Mutating an antibody Fv against a Paenibacillus acyl carrier protein

The starting design is an antibody Fv whose heavy chain (HC) and light chain (LC) both sit against an acyl carrier protein from an unclassified Paenibacillus. None of the binders described here was made or assayed, and all structures and binding effects are predictions.

Target sequence: MMTLPSSKAMTADLKHLIAEVIEKPELEYVLDMEQAIEEYGIDSMKIIRLIVLIESRFNIAFADEELVLDNFSTLQSIADKVLAKCGVHS

Starting design: VH: QVQLQESGPGLVKPSETLSLTCTVSGGSISSRSINWGWIRQPPGKGLEWIGSINQYGVTSYNPSLKSRVTISVDTSKNQFSLKMNSMTAADTAVYYCARGSSRSGGLGGLSDLDLLDYWGQGTLVTVSS VL: QSALTQPPSVSGAPGQRVAISCTGSSAKIGVYIRVHWYQQLPRTAPKLLIYGSNKRASGVPDRFSGSQSGTSASLVITGLQPEDEADYFCQSIDLRQNRYVFGTGTKVTVL

This is the structural model for those sequences.
């Protein structure tokens, strides 16, 4: 049986990583899945750092064509890409 | 098409606060994936990024300056502003505003974001008693 | 000052090739960190020249080219012309200090 990470567990991990990158741990549990991550303070420098942390945490690698802003615009879009990569990677 | 213009005093006394405004024309400050930045250049020296702000008012600051810098945005006036406290002679520089934009179609190594494609003409700020 | 390192000056005769290096640590230039180049003509604001290490901005002649290898980037000007006399700055980000960084600048002189 191939196991995928729980969507809830993965979402919790992503919220933790985002809160770490923006240096606001109090926001970890109130992050909105549909809001643009720019509104929480993820600028281009932080988006690069976030991508590196995601690849390390979930042991995945994004292809160059996947590294487009639309894939990383909301927490939900990030979660969807990570879930897809983990399912393929397993 | 997009134009940026700095305005503010050219002379500031030591220990006082610098206040500059950048007016954006030919485009909207309320654009997605744009960071509006301040950069300075001491005469005859290199460029130093001060900080930036997005349309939502979210700021990023150079850690070496963060304690005395505030950047703000006023979307109704299509402007963003810089305040820098406790000015010293070492802060004498040309101050530029600039637009940090992203190219679509791929990150290509992730730093195709926030390339500085439009700059103001710059304003010399001298700190002198 | 945590800047990217560039030679302070390079020179060449009209028609010749000059190259400008830009070097930093892996936190400043690397797999995820590309380099942008700006041309600054005397008493003017910088202008974007090369982005993403090797892509020319709109209106930039093809005698300008850029590349990146390891923790180093390079700007090359072939067919050097008098109007190329300017200061050139590289720019990237510093992931460790979470800031944009510029190179120390290179003055290109046309002999």
């Amino acid at each position: 049986m191939m196991t995928l990470p729980s969507s809830k567990a993965m979402t919790a991990d992503l919220k933790h990583l985002i809160a770490e990158v923006i240096e606001k741990p109090e926001l970890e549990y109130v992050l909105d899945m549909e809001q643009a991550i720019e509104e929480y303070g993820i600028d281009s420098m932080k988006i690069i750092r976030l991508i590196v942390l995601i690849e390390s945490r979930f042991n995945i690698a994004f292809a160059d064509e996947e590294l487009v802003l639309d894939n990383f615009s909301t927490l939900q879009s990030i979660a969807d890409k990570v879930l897809a990569k983990c399912g393929v990677h397993s | 098409q997009v134009q940026l213009q700095e305005s503010g005093p050219g002379l500031v006394k030591p220990s006082e606060t610098l206040s500059l405004t950048c007016t954006v024309s030919g485009g909207s400050i309320s654009s997605r994936s744009i960071n509006w930045g301040w950069i300075r250049q001491p005469p005859g020296k290199g460029l130093e990024w001060i900080g930036s702000i997005n349309q939502y008012g979210v700021t990023s600051y150079n850690p070496s300056l963060k304690s005395r810098v505030t950047i703000s945005v006023d979307t109704s006036k299509n402007q963003f502003s810089l305040k820098m406290n406790s000015m010293t002679a070492a802060d004498t520089a040309v101050y530029y505003c600039a637009r940090g934009s992203s190219r679509s179609g791929g990150l290509g190594g992730l730093s195709d974001l926030d390339l500085l494609d439009y700059w103001g003409q710059g304003t010399l700020v001298t700190v002198s008693s | 000052q945590s800047a990217l390192t560039q030679p302070p000056s390079v020179s060449g005769a009209p028609g010749q090739r000059v190259a400008i290096s830009c070097t930093g640590s892996s936190a400043k230039i690397g797999v995820y960190i590309r380099v942008h180049w700006y041309q600054q003509l005397p008493r003017t604001a910088p202008k974007l020249l090369i982005y993403g290490s090797n892509k020319r901005a709109s209106g930039v002649p093809d005698r300008f080219s850029g590349s990146q290898s390891g923790t180093s980037a390079s700007l090359v000007i072939t067919g050097l012309q008098p109007e190329d006399e300017a200061d050139y700055f590289c720019q990237s980000i510093d992931l460790r200090q979470n800031r944009y960084v510029f190179g120390t600048g290179t003055k290109v002189t046309v002999l």

Numbering is sequential along each chain, and residues without an HC or LC label belong to the target. HC S33, HC N54 and HC Y56 gather around the acidic E38 and E39, while HC V58 rests on G41. HC S60 hydrogen-bonds to D43, and HC D114 and LC Y100 to S44. HC W49 and LC I93 meet M45, HC L110 and HC L113 cover a hydrophobic patch including I48, L67 and L69, and LC Y32 reaches V52 and E55. Each round mutates the baseline, the best design so far, and is compared with it.

Round 1. HC V58N is predicted to strengthen binding and enters the baseline. The asparagine keeps the valine's contact with G41 and adds hydrogen bonds to the backbone of E38 and E39, while HC S60 gains one to K46. An amide probably suits this exposed backbone better than a hydrocarbon does.

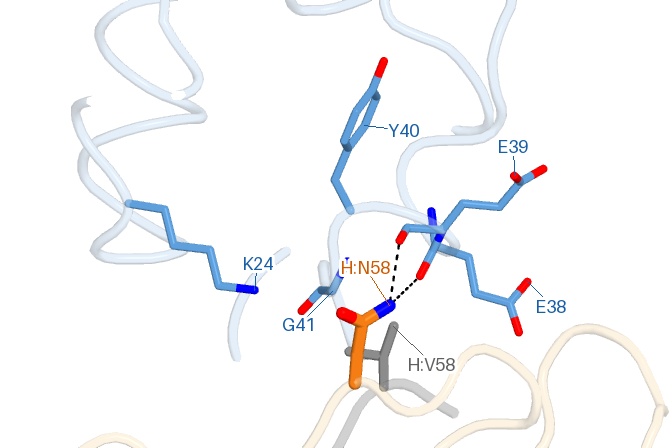
HC V58N beside target E38, E39 and G41, with the old side chain gray, the new one orange and target residues blue. Throughout, dashed lines are the polar contacts of just the one model drawn; the text follows the consensus of the predictions, so the two can differ.

Round 2. HC S60T leaves predicted affinity about the same, so the baseline stands. Threonine hydrogen-bonds to D43 and K46 just as serine does, and its extra methyl group appears to add little.

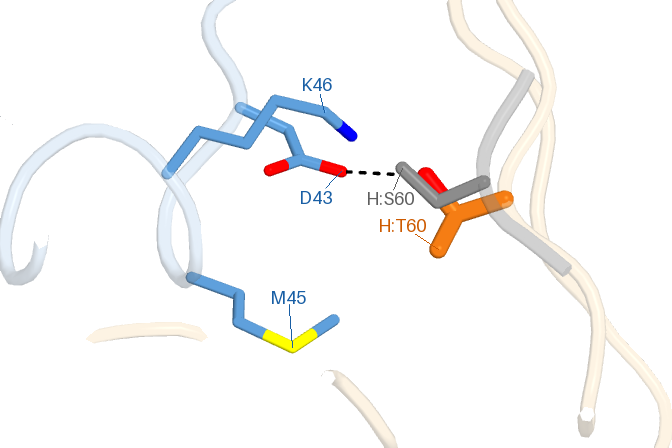
HC S60T with target D43, M45 and K46.

Round 3. With HC G100A + LC R99M, predicted binding is stronger, and both mutations are kept. HC position 100 has no lasting target contact before or after, and LC position 99 only grazes M45. Elsewhere, HC L113 gains I48 while other contacts lapse, including the bond from HC S60 to K46. These shifts do not explain the gain, and neither mutation can be credited alone.

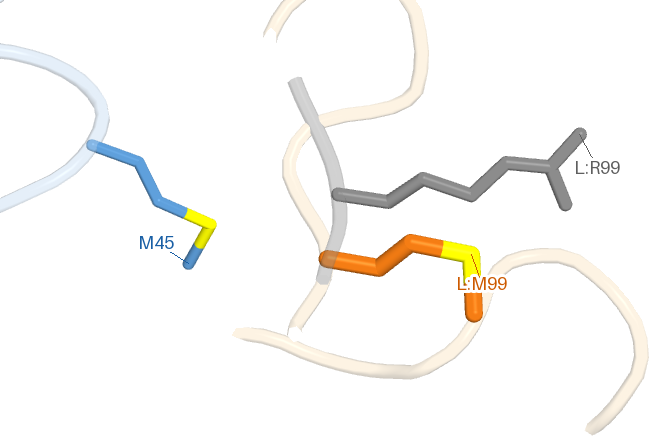
LC R99M near target M45.

Round 4. HC Q55Y makes predicted binding much weaker and is discarded. Neither side chain holds a contact with the target, and small packing changes elsewhere do not account for the loss. The ring may disturb its own loop, CDR-H2.

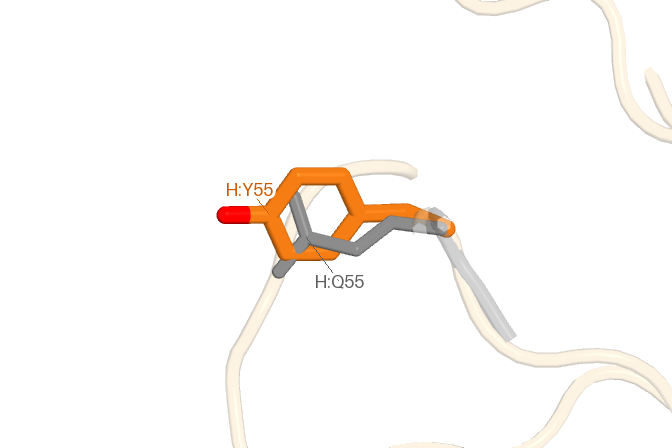
HC Q55Y, with no target residue near enough to draw.

Round 5. Predicted affinity is lower with HC Y56R, which is dropped. The tyrosine lies against E38 and E39, whereas arginine forms salt bridges with them but packs only against E39. HC S33 and HC N54 also lose their hydrogen bonds to E38. Charge pairing apparently fails to replace the fit of the ring and its neighbors.

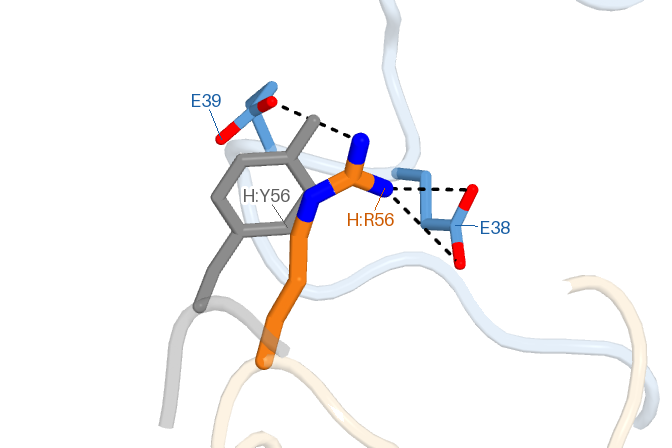
HC Y56R beside target E38 and E39.

Round 6. HC N54K + LC N98L is predicted to weaken binding and is not kept. The leucine extends a marginal M45 contact into packing against M45, K46 and R49. The lysine trades a hydrogen bond to the E38 backbone for contact with D43, and HC S33 and HC Y56 let go of the acidic patch. That loss may outweigh the new packing, though the mutations are not separated.

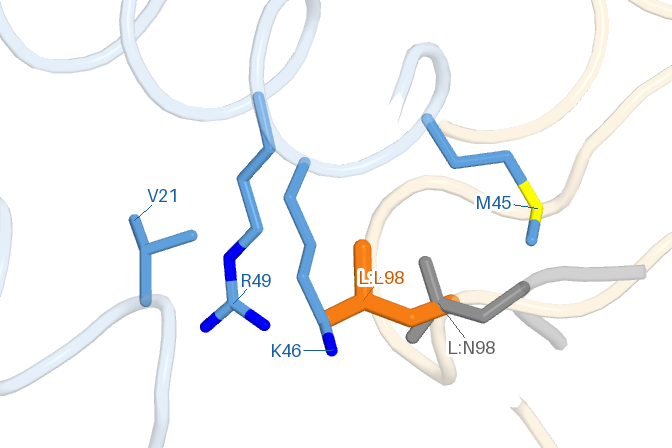
LC N98L among target V21, M45, K46 and R49.

Round 7. HC S60N + HC L113F gives higher predicted affinity and becomes the baseline. The asparagine retains the hydrogen bond to D43, restores one to K46 and rests against M45. The phenylalanine meets S44, I48 and L69 as the leucine does, perhaps filling the patch more fully. Either mutation could be responsible.

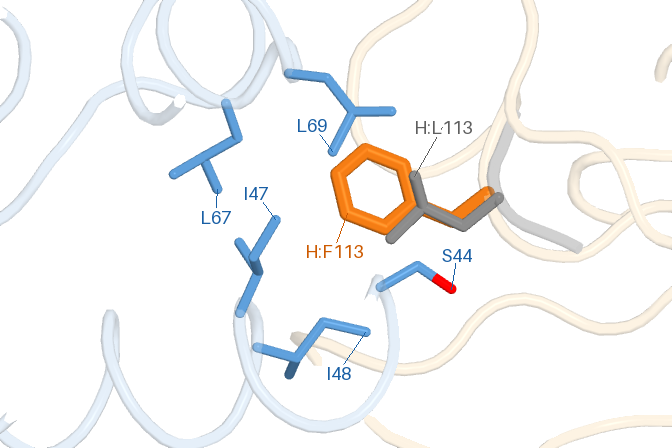
HC L113F with target S44, I47, I48, L67 and L69.

Round 8. Predicted binding is stronger with HC D114N + LC I93L, and both carry forward. The asparagine keeps the aspartate's hydrogen bond to S44, adds one to its backbone and packs against S44 and M45. Unlike a carboxylate, an amide can donate hydrogen bonds, which may help here. The leucine reaches I48 as well as M45, so the credit may be shared.

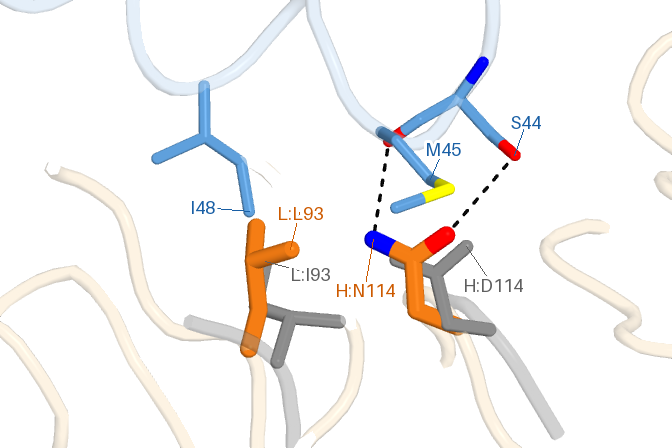
HC D114N + LC I93L around target S44, M45 and I48.

Round 9. HC Y56R + LC M99T is predicted to weaken binding greatly, and the baseline is unchanged. Arginine forms a salt bridge with E39 but gives up the tyrosine's contact with E38. Threonine, like methionine, only brushes M45. Losing the ring probably contributes, but the contacts leave unclear why the drop exceeds that in round 5.

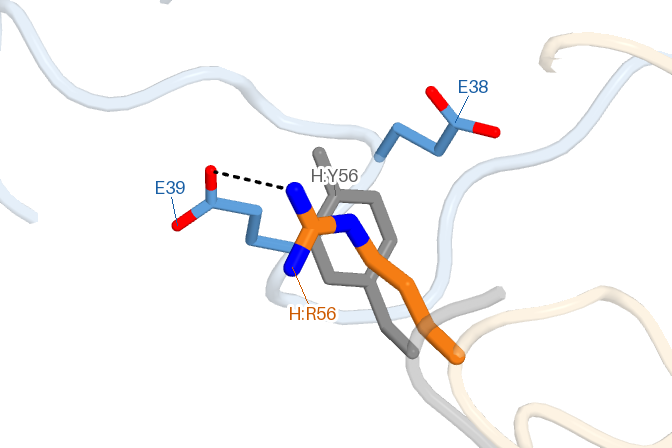
HC Y56R next to target E38 and E39.

Round 10. For HC Y56R + HC G109R, predicted affinity is lower, and neither is retained. HC R56 again pairs with E39 and loses E38. In CDR-H3, a glycine that hardly reaches the target gives way to an arginine that forms a salt bridge with D64 and touches E65. HC L110 gains contacts from L67 to L69, but HC F113 leaves I47 and I48, so lost packing may cancel the benefit of the charges.

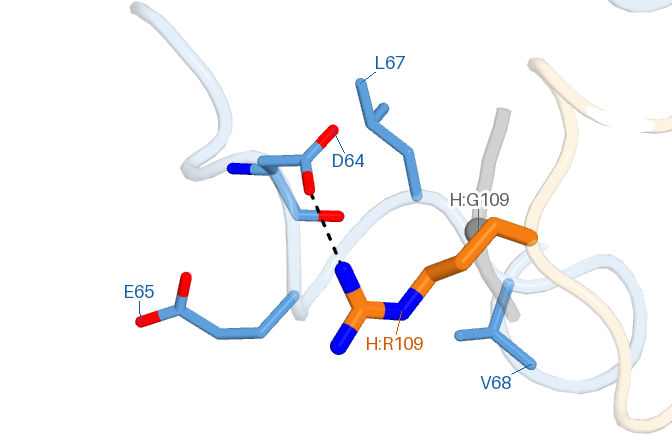
HC G109R with target D64, E65, L67 and V68.

Round 11. HC F113L + HC N114I weakens predicted binding and is set aside. The leucine touches S44 and L69 but lacks the ring's contacts with I47 and I48. The isoleucine side chain cannot make the asparagine's hydrogen bonds to S44. Both losses plausibly matter, despite added contacts from HC L110.

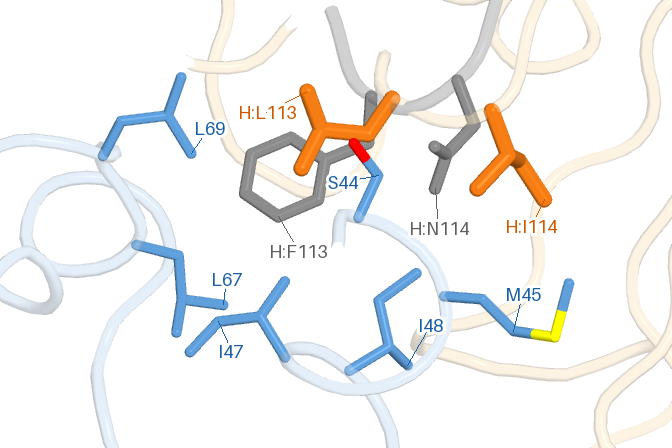
HC F113L + HC N114I near target S44, M45, I47, I48 and L69.

Round 12. With HC N35H + HC G109W, predicted binding is weaker, so the baseline holds. In CDR-H1, histidine hydrogen-bonds to D43, whereas asparagine bonds to S44. Tryptophan covers D64, E65 and V68, well beyond the glycine's reach, while HC F113 loses I48. The cost may lie at S44 or I48, or in placing a large ring against acidic residues.

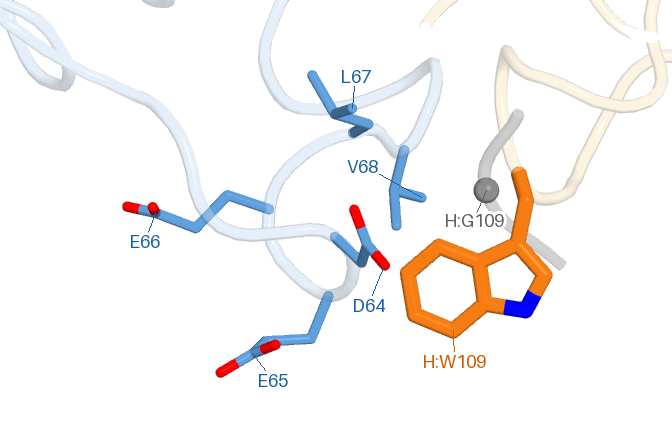
HC G109W beside the target stretch from D64 to V68.

Round 13. HC G109R alone leaves predicted binding essentially unchanged and is not adopted. The salt bridge to D64 returns, and the loop gains backbone hydrogen bonds to L69 and D70, but HC F113 again loses I47 and I48. These effects seem to balance, which points to HC Y56R as the liability in round 10.

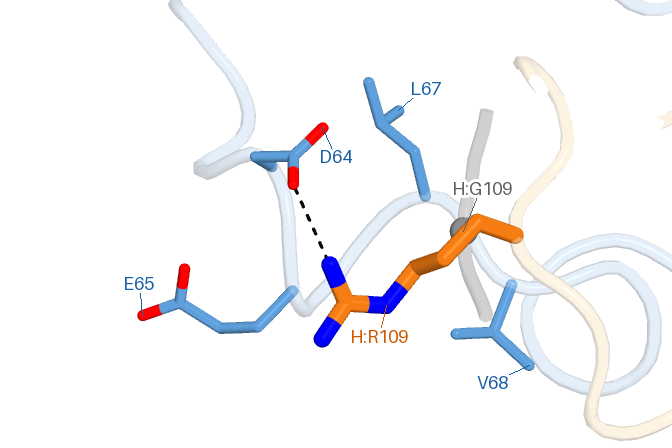
HC G109R near target D64, E65, L67 and V68.

Round 14. Predicted affinity is far lower with HC Y56V + HC N114Q, and both are discarded. Glutamine preserves the hydrogen bonds to S44 and the M45 contact, though not the packing against S44. Valine scarcely reaches E38 and misses E39, and HC S33 loses its bond to E38, which HC R32 and HC Q55 now engage. The missing tyrosine is a likely cause but is not isolated.

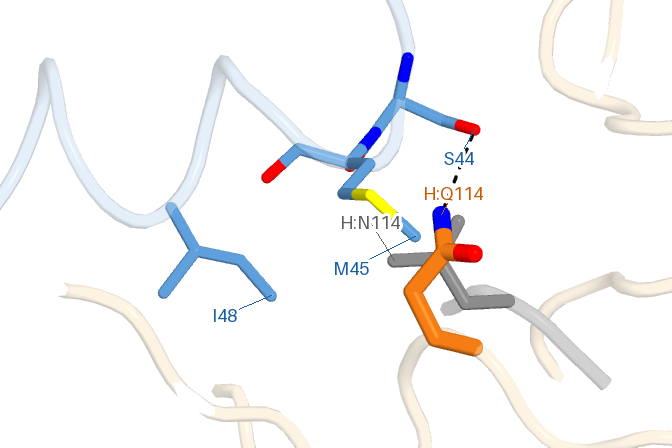
HC N114Q with target S44, M45 and I48.

Round 15. HC R32K + HC N58I is predicted to weaken binding and is dropped. The lysine exchanges a faint E38 contact for a salt bridge with D70. Isoleucine rests on G41 as asparagine does, and HC N114 stops packing against S44. The contacts do not single out a cause.

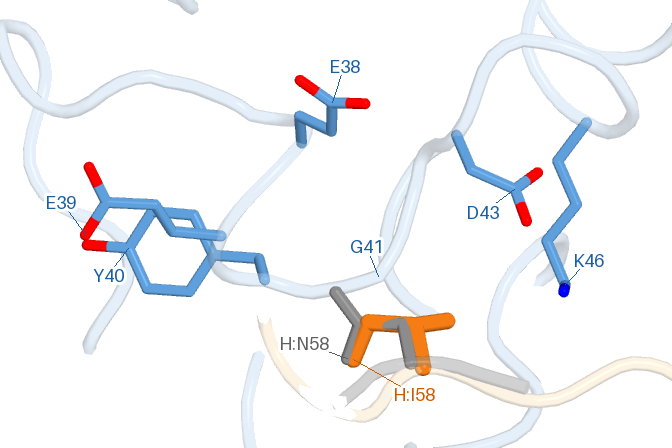
HC N58I near target E38 to G41, D43 and K46.

Round 16. HC N60R + HC N114Y gives much weaker predicted binding and is not kept. Arginine replaces hydrogen bonds to D43 and K46 with a salt bridge to D43, but brings its positive charge close to that of K46. Tyrosine forfeits the bonds to S44 and the packing against M45. Charge repulsion and poor fit may both contribute.

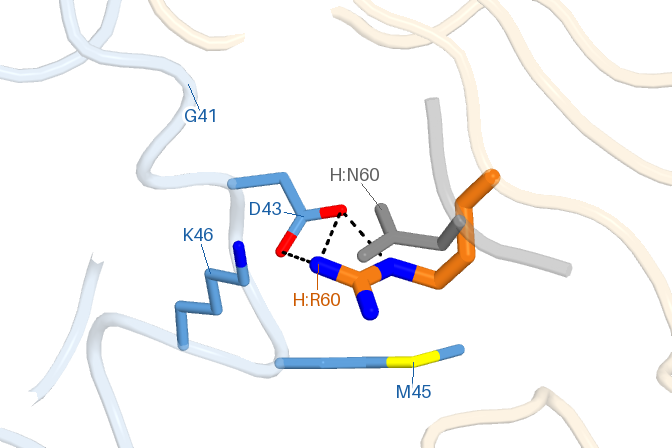
HC N60R among target G41, D43, M45 and K46.

Round 17. On its own, HC N58I lowers predicted affinity, so the asparagine stays. This mutation could therefore account for round 15. Both side chains contact G41, and the backbone hydrogen bonds from round 1 are no longer evident in the baseline, so the contacts do not explain the loss. A polar residue may simply suit this site better than branched, hydrophobic valine or isoleucine.

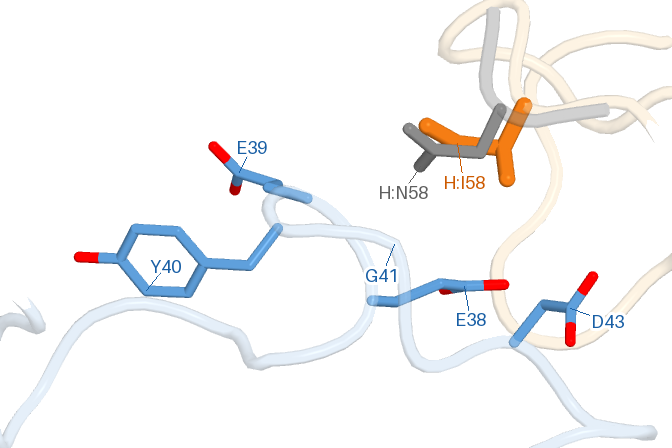
HC N58I beside target E38 to G41 and D43.

The best design is the baseline from round 8, carrying HC V58N + HC S60N + HC G100A + HC L113F + HC D114N + LC I93L + LC R99M. Its predicted binding is much stronger than that of the starting design, with moderate confidence in the modelled interface.

Final design: VH: QVQLQESGPGLVKPSETLSLTCTVSGGSISSRSINWGWIRQPPGKGLEWIGSINQYGNTNYNPSLKSRVTISVDTSKNQFSLKMNSMTAADTAVYYCARASSRSGGLGGLSDFNLLDYWGQGTLVTVSS VL: QSALTQPPSVSGAPGQRVAISCTGSSAKIGVYIRVHWYQQLPRTAPKLLIYGSNKRASGVPDRFSGSQSGTSASLVITGLQPEDEADYFCQSLDLRQNMYVFGTGTKVTVL

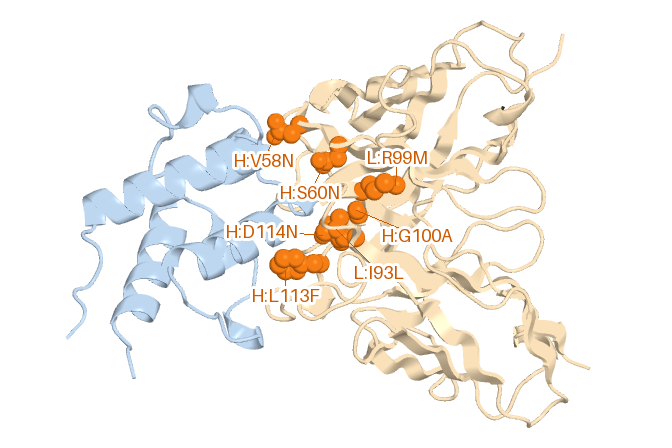
The final complex, with the target pale blue, the binder pale orange and side chains that differ from the start as orange spheres.

Against this target, the predictions favor compact, neutral polar side chains along the stretch from G41 to K46: HC N58 by G41, HC N60 at D43 and K46, and HC N114 and HC N35 at S44. They favor an aromatic HC Y56 against E38 and E39. They also favor hydrophobic cover, with HC F113 on I47, I48 and L69, HC L110 on L67, and LC L93 on M45 and I48. The evidence is most direct for HC Y56 and HC N58, since the others rest on paired mutations or on contacts alone.

The predictions disfavor arginine or valine in place of HC Y56, tyrosine at HC position 55, and branched hydrophobic residues at HC position 58. Pairs that replace HC N114 or put arginine beside K46 also fare poorly. Although the target offers several acidic residues, new salt bridges bring no predicted gain here when they come with the loss of existing packing or hydrogen bonds.